# Fitting an antibody to the strands and loops of a CopG domain protein

How does an antibody grip a surface where oily and charged side chains sit side by side? Covering a nonpolar group is usually favorable, but covering a polar one strips away water that the binder has to replace with something suitable. This is the problem posed by a patch of strands and loops on our target, a ribbon-helix-helix CopG domain-containing protein from Acinetobacter.

The target sequence: MLRLPVDSEKQLDQLAEKSQRTKSFLAREAISMSIESLAKKYIHENKGLSDMNINPYETLVKFFSTPVNLETESRKSKFIMFSEDGKLFVHNNKDNIRPLSTDEVDNFYKIFKETGSRSPSTYTDVTFNSSYILAAVSHLKEQAII

The starting antibody Fv, with its heavy and light variable domains: VH: QVQLQESGPGLVKPSETLSLTCTVSGFTDTNYIDHWVRQAPGKGLEWLGVIEYDGSTDYNTPFTSRLTISVDTSKNQFSLKLSSVTAADTAVYYCARKEFLALAHWGQGTLVTVSS VL: EIVLTQSPDFQSVTPKEKVTITCRASQSVRIFLHWYQQKPDQSPKLLIKHANLLESGIPSRFSGSGSGTDFTLTINSLEAEDAATYYCQQTNSYPLTFGQGTKLEIK

Folding the sequences together gives this model.
């Protein structure tokens, strides 16, 4: 059992409520993540545009306002993509709900549009979530939205 | 496929401790989160509490002083103890496993009657 | 604690007709609202998660919608086997709560 500063404990309470996990689970999640973090939340701005060529992130936010079951292409790992309050989330098969940042989605799509690569190694400099983003983009292509 | 089965005594005397075990088989590679839910005869579903694979728990407010949920990973079991029972604790008790926040897998349920 | 209120408590329905059941939350549960079916003497069975995602093996005549505080379960051509009690459940915040249930019977 970790002893946390009062401010950290309060934030953990809020995260438990939003993520629907116990505080203990979230504390471990925070430790295991290499400070994926608060700095990224200030990059997360929406401009009101929905064209994938201009605003890939916002386009995904709009289309995933209704949650969708998806699978990664290679490992066939199930996940749910959804958006809330202009933010895009992945709910993975380990029951973690993680935000996707504007930068990682937009940079993924820039490279994807130029290369068409379906390999995670192509994207390691811009995101660790390329498998989820690829599945989402492929879904929109199957739906003839892009 | 995940399967859950409740076991324990079907009759418990007032003021004693109700003790149930849920045995889980058909594990996946995902970390698991398991719940207890009960249903009094002719009534709705009532959430009792949750345990995560690391032993972390949370209990419904009316039960915080009487309820203990624990896990024995070596036996693939988790357990419920509800102390100081009364007739109001007569119910069918279910264990269930969470997937994507929802209770995707349920045991068959076991009726526990609290009676003299 | 988030209270979920279902409507109606009971409905007697003719086969092949459309059935609508509502669930209203006392405060926002965002999309984290799930639906279960329970037949007499059986365990609850998950039908729909995250308001609208149909669980594997559940017939496509079941659908769900809503977010925030107002949610709907729809059965778009009732079959005799759908006679059951239906519960909504929220997982937005602890303690987890269920609606009081809606019992459907076949005329």
């Amino acid at each position: 059992m970790l002893r946390l500063p009062v401010d950290s404990e309060k934030q953990l309470d809020q995260l438990a409520e939003k993520s629907q996990r116990t505080k203990s689970f979230l504390a471990r999640e925070a430790i295991s993540m290499s400070i994926e973090s608060l700095a990224k939340k200030y990059i997360h701005e929406n401009k009101g545009l929905s064209d994938m060529n201009i605003n890939p992130y916002e386009t995904l936010v709009k289309f995933f306002s209704t949650p969708v079951n998806l699978e990664t292409e290679s490992r066939k790992s199930k996940f749910i993509m959804f958006s809330e309050d202009g933010k895009l989330f992945v709910h993975n098969n380990k029951d973690n709900i993680r935000p996707l940042s504007t930068d990682e989605v937009d940079n993924f799509y820039k490279i994807f549009k130029e290369t068409g690569s379906r390999s995670p190694s192509t994207y390691t400099d811009v995101t660790f979530n390329s498998s989820y983003i690829l599945a989402a983009v492929s879904h929109l292509k199957e739906q003839a939205i892009i | 496929q995940v399967q859950l089965q409740e076991s324990g005594p079907g009759l418990v005397k007032p003021s004693e401790t109700l003790s149930l075990t849920c045995t889980v088989s058909g594990f996946t590679d995902t970390n698991y989160i398991d719940h207890w839910v009960r249903q009094a005869p002719g009534k709705g579903l009532e959430w009792l509490g949750v345990i995560e694979y690391d032993g972390s728990t949370d209990y419904n407010t009316p039960f915080t002083s009487r309820l203990t949920i624990s896990v024995d990973t070596s036996k693939n079991q988790f357990s419920l103890k509800l102390s100081s029972v009364t007739a109001a604790d007569t119910a069918v008790y279910y264990c269930a496993r969470k997937e994507f926040l929802a209770l995707a897998h349920w045991g068959q349920g076991t009726l526990v009657t609290v009676s003299s | 604690e988030i209270v979920l209120t279902q409507s109606p408590d009971f409905q007697s329905v003719t086969p092949k007709e459309k059935v609508t059941i509502t669930c209203r939350a006392s405060q926002s549960v965002r999309i984290f609202l799930h639906w279960y079916q329970q037949k007499p003497d059986q365990s609850p069975k998950l039908l729909i998660k995250h308001a609208n995602l149909l669980e594997s093996g559940i017939p496509s005549r079941f659908s769900g919608s809503g977010s925030g505080t107002d949610f709907t379960l729809t059965i778009n051509s009732l079959e005799a086997e759908d006679a059951a009690t239906y519960y909504c459940q929220q997982t937005n915040s602890y303690p987890l709560t269920f609606g009081q249930g809606t019992k459907l019977e076949i005329k």

Every structure here is a computed model of the two proteins together, and every binding outcome is a prediction from those models, not a measurement.

Antibody residues carry H: for the heavy chain or L: for the light chain, and target residues have no prefix. Numbering runs sequentially along each chain and follows no antibody scheme. Each candidate makes one substitution in the template, the best design so far, and is compared with it.

## The first light-chain loop

What does L:I31F, which puts an aromatic ring in CDR-L1, do to the starting design? The candidate is predicted to bind far better, and it becomes the template. L:Ile31 rests against Phe82 alone, whereas L:Phe31 keeps that contact and also reaches Thr66, Pro67 and Glu84. The antibody shifts on the target, and L:Asn52 gains a hydrogen bond to the backbone of Pro67.

A broad, flat ring is a good partner for both proline and phenylalanine, and here it spans a target loop and a strand. That probably contributes to the gain, though its effect cannot be separated from the change in pose.

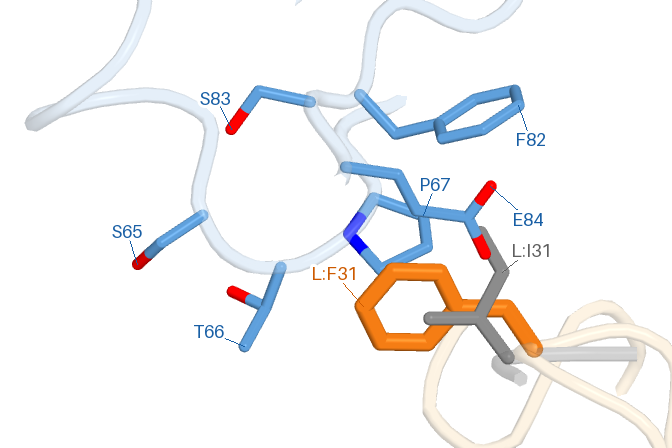
L:I31F with the old side chain in gray, the new one in orange and target residues in blue, including Thr66, Pro67, Phe82 and Glu84. The close-ups each come from a single predicted structure, whose polar contacts are dashed; a bond that most other predictions lack is treated as absent in the text.

## The heavy-chain loops

How does the design respond to H:K98Q, which removes a positive charge from CDR-H3? It is predicted to bind better, so the glutamine is carried forward. H:Lys98 forms a salt bridge with Asp95, and H:Gln98 replaces it with a hydrogen bond to the same residue. A neutral amide can satisfy a carboxylate while costing less to pull out of water than lysine's compact charge. That is a possible reason, but the contacts alone do not establish it.

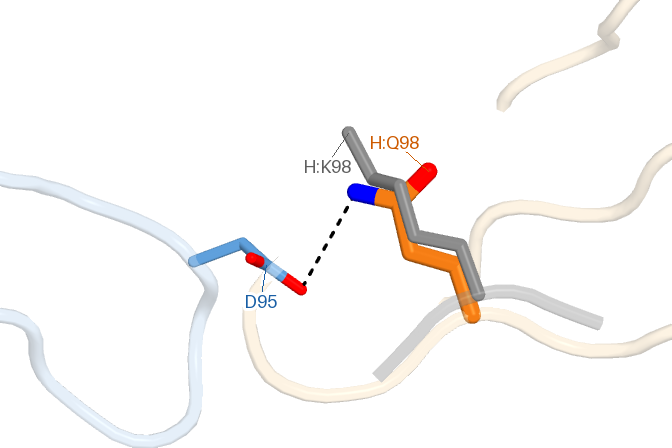
H:K98Q beside the target's Asp95.

Does it matter if H:Y32H exchanges one ring for another in CDR-H1? Predicted binding stays about the same, and the template keeps its tyrosine. Neither H:Tyr32 nor the smaller histidine holds a steady contact with the target, so there appears to be little at stake in the swap.

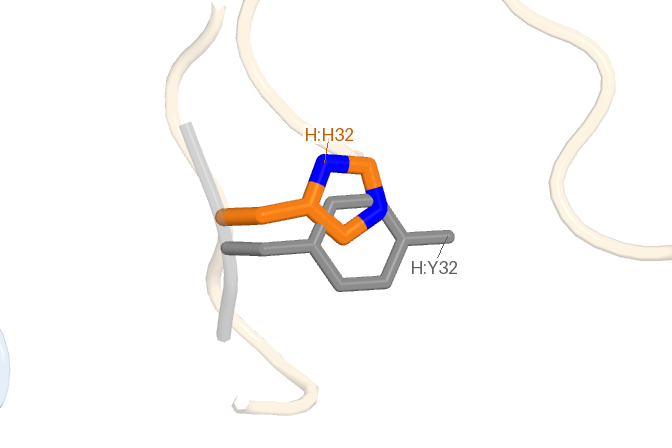
H:Y32H, with no target residue near enough to be drawn.

What about H:L101K, which puts a charged side chain in place of a CDR-H3 leucine? This candidate is predicted to bind about as well as the template, and the leucine stays. Both residues lie against His91 and make a backbone hydrogen bond to Asp95, and the lysine also reaches Ile97. Lysine's long hydrocarbon stem can plausibly stand in for leucine, while a main-chain bond need not depend on the side chain. The added contact brings no clear benefit.

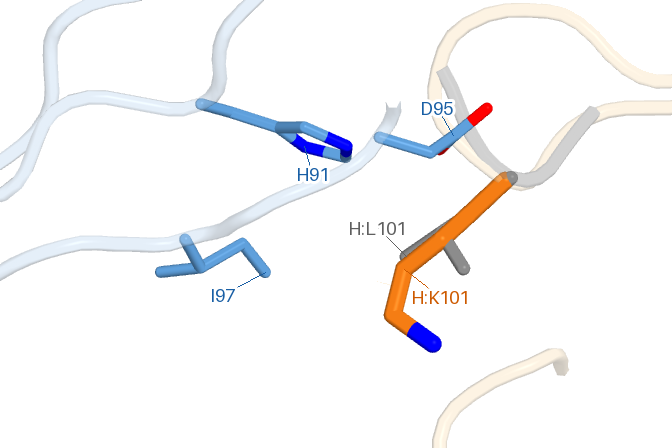
H:L101K with the target's His91, Asp95 and Ile97.

## The third and second light-chain loops

Is anything changed by L:S93A, which takes a hydroxyl out of CDR-L3? The binding prediction is essentially level, and the serine is retained. Neither serine nor alanine touches the target consistently, which suggests that the hydroxyl has no direct job at the interface.

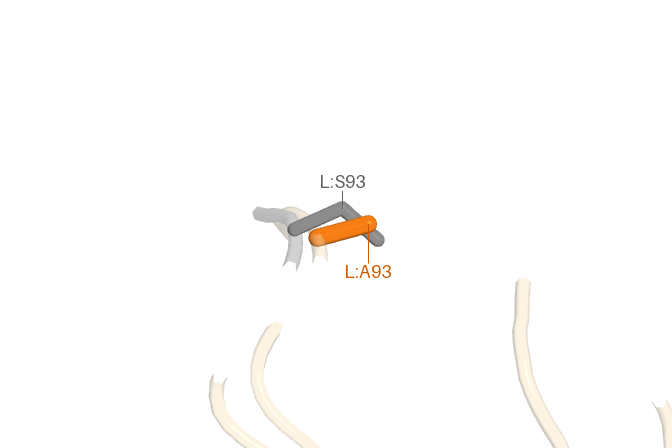
L:S93A, with no target residue close enough to appear.

How does an aromatic ring fare in CDR-L2, through L:L53Y? The candidate is predicted to bind far worse and is set aside. In the template, L:Leu53 nestles among Pro67, Val68, Asn69 and Ile80, a largely nonpolar group well suited to a branched aliphatic side chain. With tyrosine, the antibody cannot be placed reliably on the target, so there are no new contacts to interpret. A long, rigid ring with a polar tip may simply not fit the space.

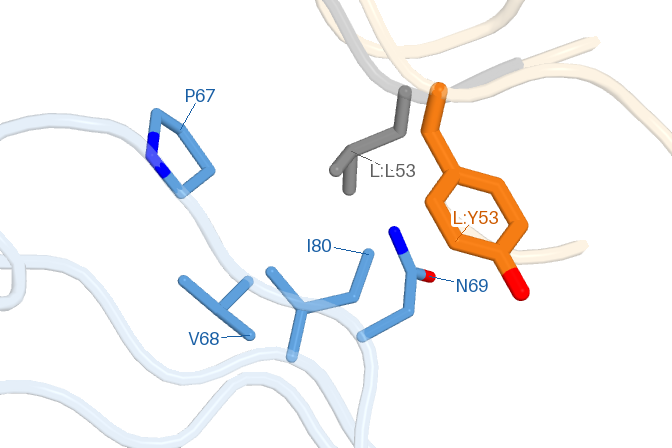
L:L53Y among the target's Pro67, Val68, Asn69 and Ile80.

## Around Lys94 and Asp95

What follows when H:N31E adds a negative charge to CDR-H1? The design is predicted to bind much as before, leaving the template unchanged. H:Asn31 only grazes Lys94, and the glutamate does the same. No salt bridge appears in the model, a reminder that placing opposite charges near each other does not ensure that they pair.

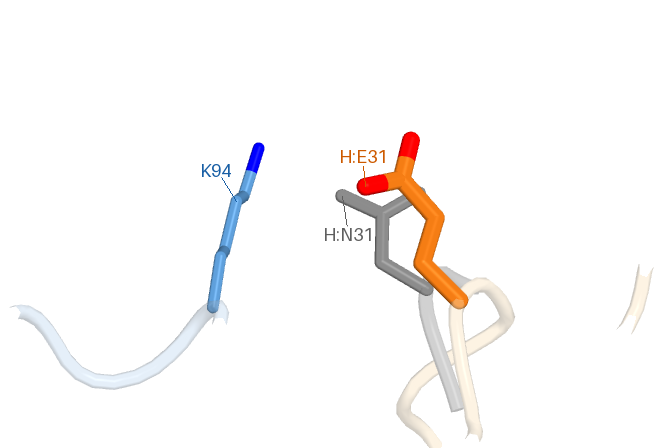
H:N31E near the target's Lys94.

And if H:Q98R returns a positive charge to CDR-H3, this time as arginine? There is no appreciable change in predicted binding, and H:Gln98 remains. The arginine lies against Asp95 and forms a salt bridge in place of glutamine's hydrogen bond. Elsewhere, L:Asn52 loses its bond to the Pro67 backbone, so a gain and a loss may be offsetting each other.

Since arginine roughly matches glutamine, lysine's poorer showing cannot be put down to positive charge alone. The shape of the side chain, or how widely its charge is spread, may also count.

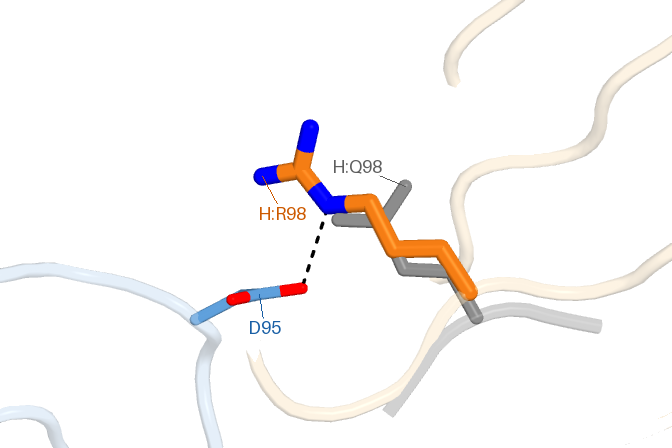
H:Q98R next to the target's Asp95.

## The light chain around Pro67

What happens when L:F31L makes the CDR-L1 position aliphatic again? The candidate is predicted to bind worse, so phenylalanine stays. Leucine still meets Pro67 and Phe82 but falls short of Thr66. Other contacts go too: L:Lys49 leaves Ile80, L:His50 leaves Pro67, and L:Asn52 loses its hydrogen bond to the Pro67 backbone. The ring seems both to cover more of the target and to help seat the neighboring loop.

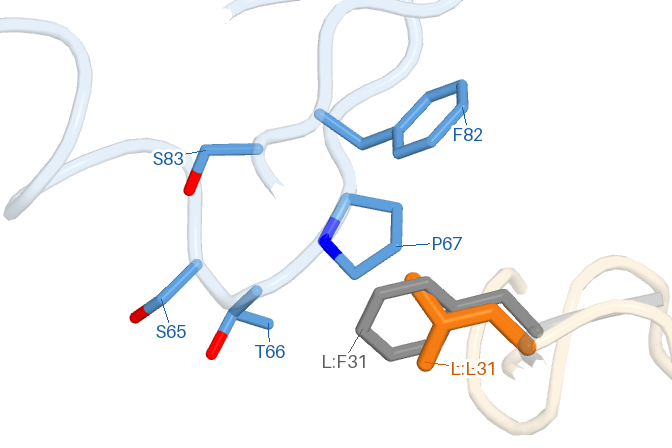
L:F31L with nearby target residues, including Thr66, Pro67 and Phe82.

Where does L:F31M, with its long, flexible side chain, leave the design? It is predicted to bind far worse than the template and is dropped. Like leucine, methionine keeps Pro67 and Phe82 and misses Thr66. The L:Lys49 contact with Ile80 and the L:Asn52 hydrogen bond again disappear.

Isoleucine, leucine and methionine all trail phenylalanine here, which suggests that being hydrophobic is not enough. The contacts do not explain why methionine suffers more than leucine, although a flexible chain generally costs more to hold still.

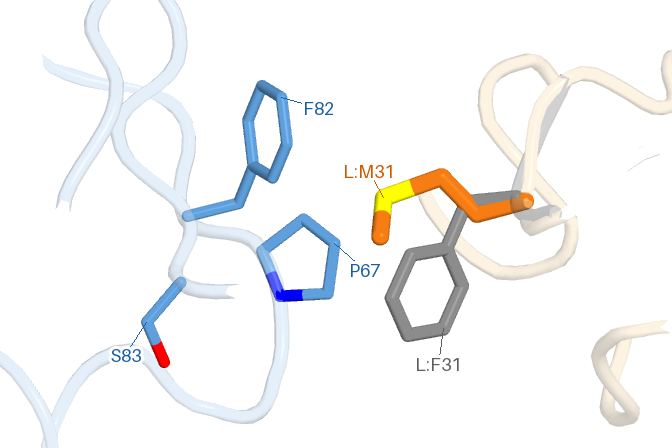
L:F31M near the target's Pro67, Phe82 and Ser83, with the old binder laid onto the new pose.

What comes of L:N52Y, which replaces a small CDR-L2 amide with a ring? This candidate is predicted to bind better and takes over as the template. The asparagine's hydrogen bond to the Pro67 backbone is gone, and the tyrosine instead lies against Thr66 and Pro67. A surface hydrogen bond often earns little because water offers a similar one. Covering the proline and its neighbor with a ring is plausibly worth more, echoing L:Phe31 on the same target loop.

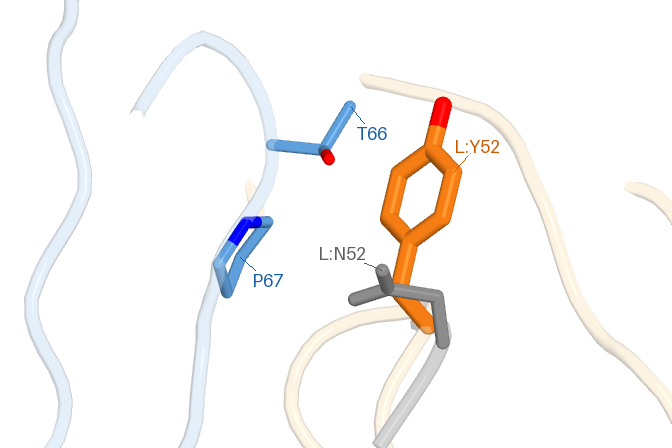
L:N52Y beside the target's Thr66 and Pro67.

With tyrosine now next door, how does L:L53Y turn out? Once again the design is predicted to bind far worse, and L:Leu53 is kept. The leucine still contacts Pro67, Val68, Asn69 and Ile80 in the template, while the candidate yields no trustworthy arrangement of the complex. The same result in two backgrounds points to a problem with tyrosine at this particular position, even though it is favored one residue away.

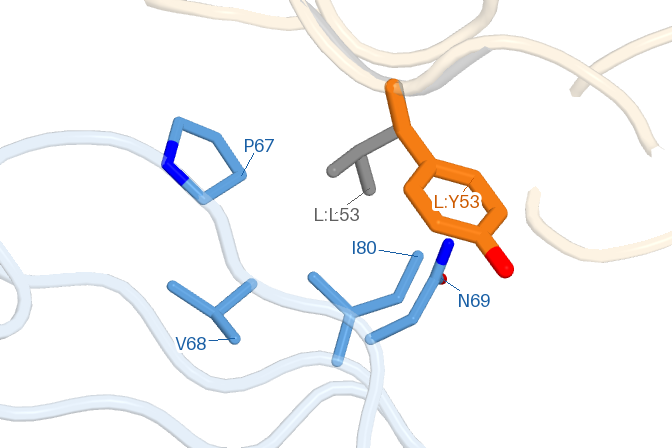
L:L53Y with the target's Pro67, Val68, Asn69 and Ile80, the candidate laid onto the earlier design's pose.

Does L:K49Y, in the framework just before CDR-L2, make a difference? The candidate is predicted to bind about equally well, so the lysine stays. L:Lys49 only brushes Asn69 and Ile80, whereas tyrosine hydrogen-bonds to Asn69 and sits against Ile80. These look like improvements, and the contacts do not explain why the prediction holds still.

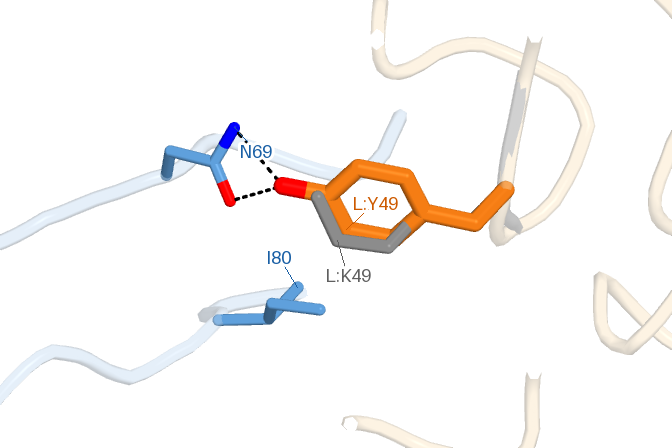
L:K49Y with the target's Asn69 and Ile80.

## CDR-H3 against the strands

What is the effect of H:F100L, which trades the CDR-H3 ring for a smaller hydrophobic group? The design is predicted to bind far worse, and the substitution is discarded. H:Phe100 contacts Lys78, Phe79 and Ile80 on one stretch of the target, and His91, Asn92 and Asn93 on another. Of these, leucine retains only Ile80 and His91. The backbone hydrogen bond to Asp95 survives, but L:His50 loses its packing against His91. The likely reading is that leucine is too small to fill the space between the two stretches.

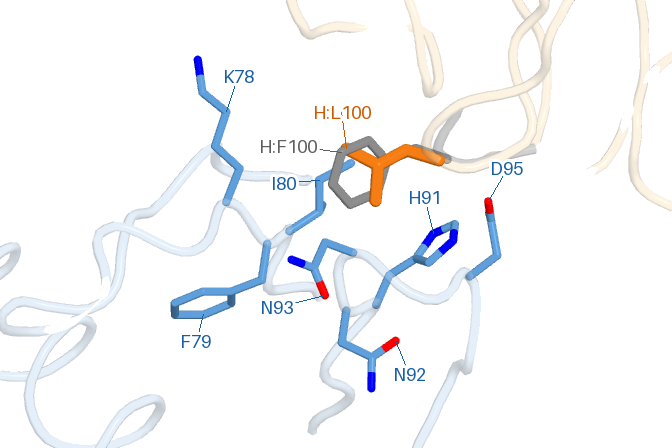
H:F100L with the target's Lys78 to Ile80, His91 to Asn93, and Asp95.

How about H:F100I, which branches closer to the backbone? It too is predicted to bind far worse, and the template keeps H:Phe100. The modeled complex is too uncertain to say which of the phenylalanine's contacts, if any, remain. Together with the leucine result, this suggests that the site depends on the size and flatness of the ring.

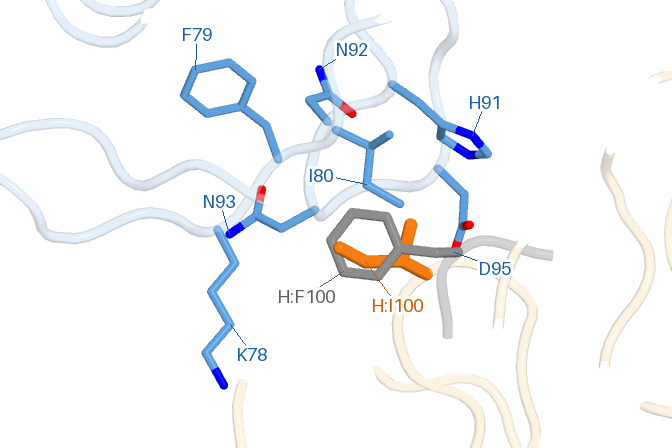
H:F100I among target residues including Lys78, Ile80, His91 and Asp95.

## CDR-L2 beside Thr66 and Pro67

What does L:Y52H do by offering a smaller, more polar ring? Predicted binding is about the same, and tyrosine remains in place. Histidine rests against Thr66 and Pro67 just as tyrosine does. A ring face over this loop may therefore be what matters, with no apparent need for tyrosine's hydroxyl.

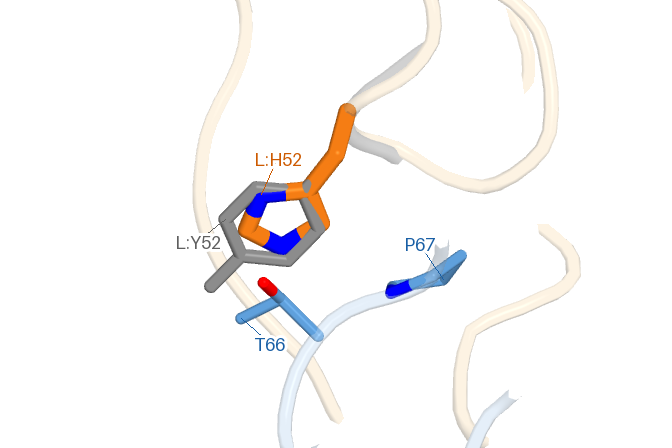
L:Y52H alongside the target's Thr66 and Pro67.

## The whole interface

The best design overall is L:I31F + H:K98Q + L:N52Y. It is predicted to bind far better than the starting antibody, and its interface is modeled with confidence.

Its sequence: VH: QVQLQESGPGLVKPSETLSLTCTVSGFTDTNYIDHWVRQAPGKGLEWLGVIEYDGSTDYNTPFTSRLTISVDTSKNQFSLKLSSVTAADTAVYYCARQEFLALAHWGQGTLVTVSS VL: EIVLTQSPDFQSVTPKEKVTITCRASQSVRFFLHWYQQKPDQSPKLLIKHAYLLESGIPSRFSGSGSGTDFTLTINSLEAEDAATYYCQQTNSYPLTFGQGTKLEIK

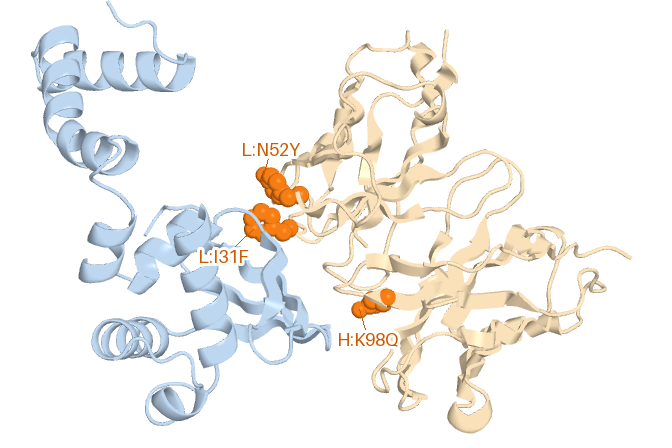
The final complex, with the target in pale blue, the binder in pale orange and the side chains that differ from the start as orange spheres.

Above all, the predictions favor rings in specific places. Phenylalanine at H:100 spans the strands bearing Ile80 and His91, and phenylalanine at L:31 links Phe82 with Thr66 and Pro67. Tyrosine or histidine at L:52 covers that same loop, while the adjacent L:53 is better served by its compact leucine.

Opposite Asp95, the predictions prefer glutamine to lysine at H:98, with arginine about as good as glutamine. Backbone hydrogen bonds from H:100 and H:101 also engage this aspartate, and H:101 accepts either leucine or lysine. The modeled interface further includes L:Arg30 paired with Glu84, L:Phe32 against Phe82 and Ile97, and L:His50 hydrogen-bonded to His91, though no candidate tests these positions.

The substitutions tried at the margins, at H:31, H:32, L:49 and L:93, do little to predicted binding. The ones to avoid are aliphatic replacements for the rings at H:100 and L:31, and tyrosine in place of the leucine at L:53.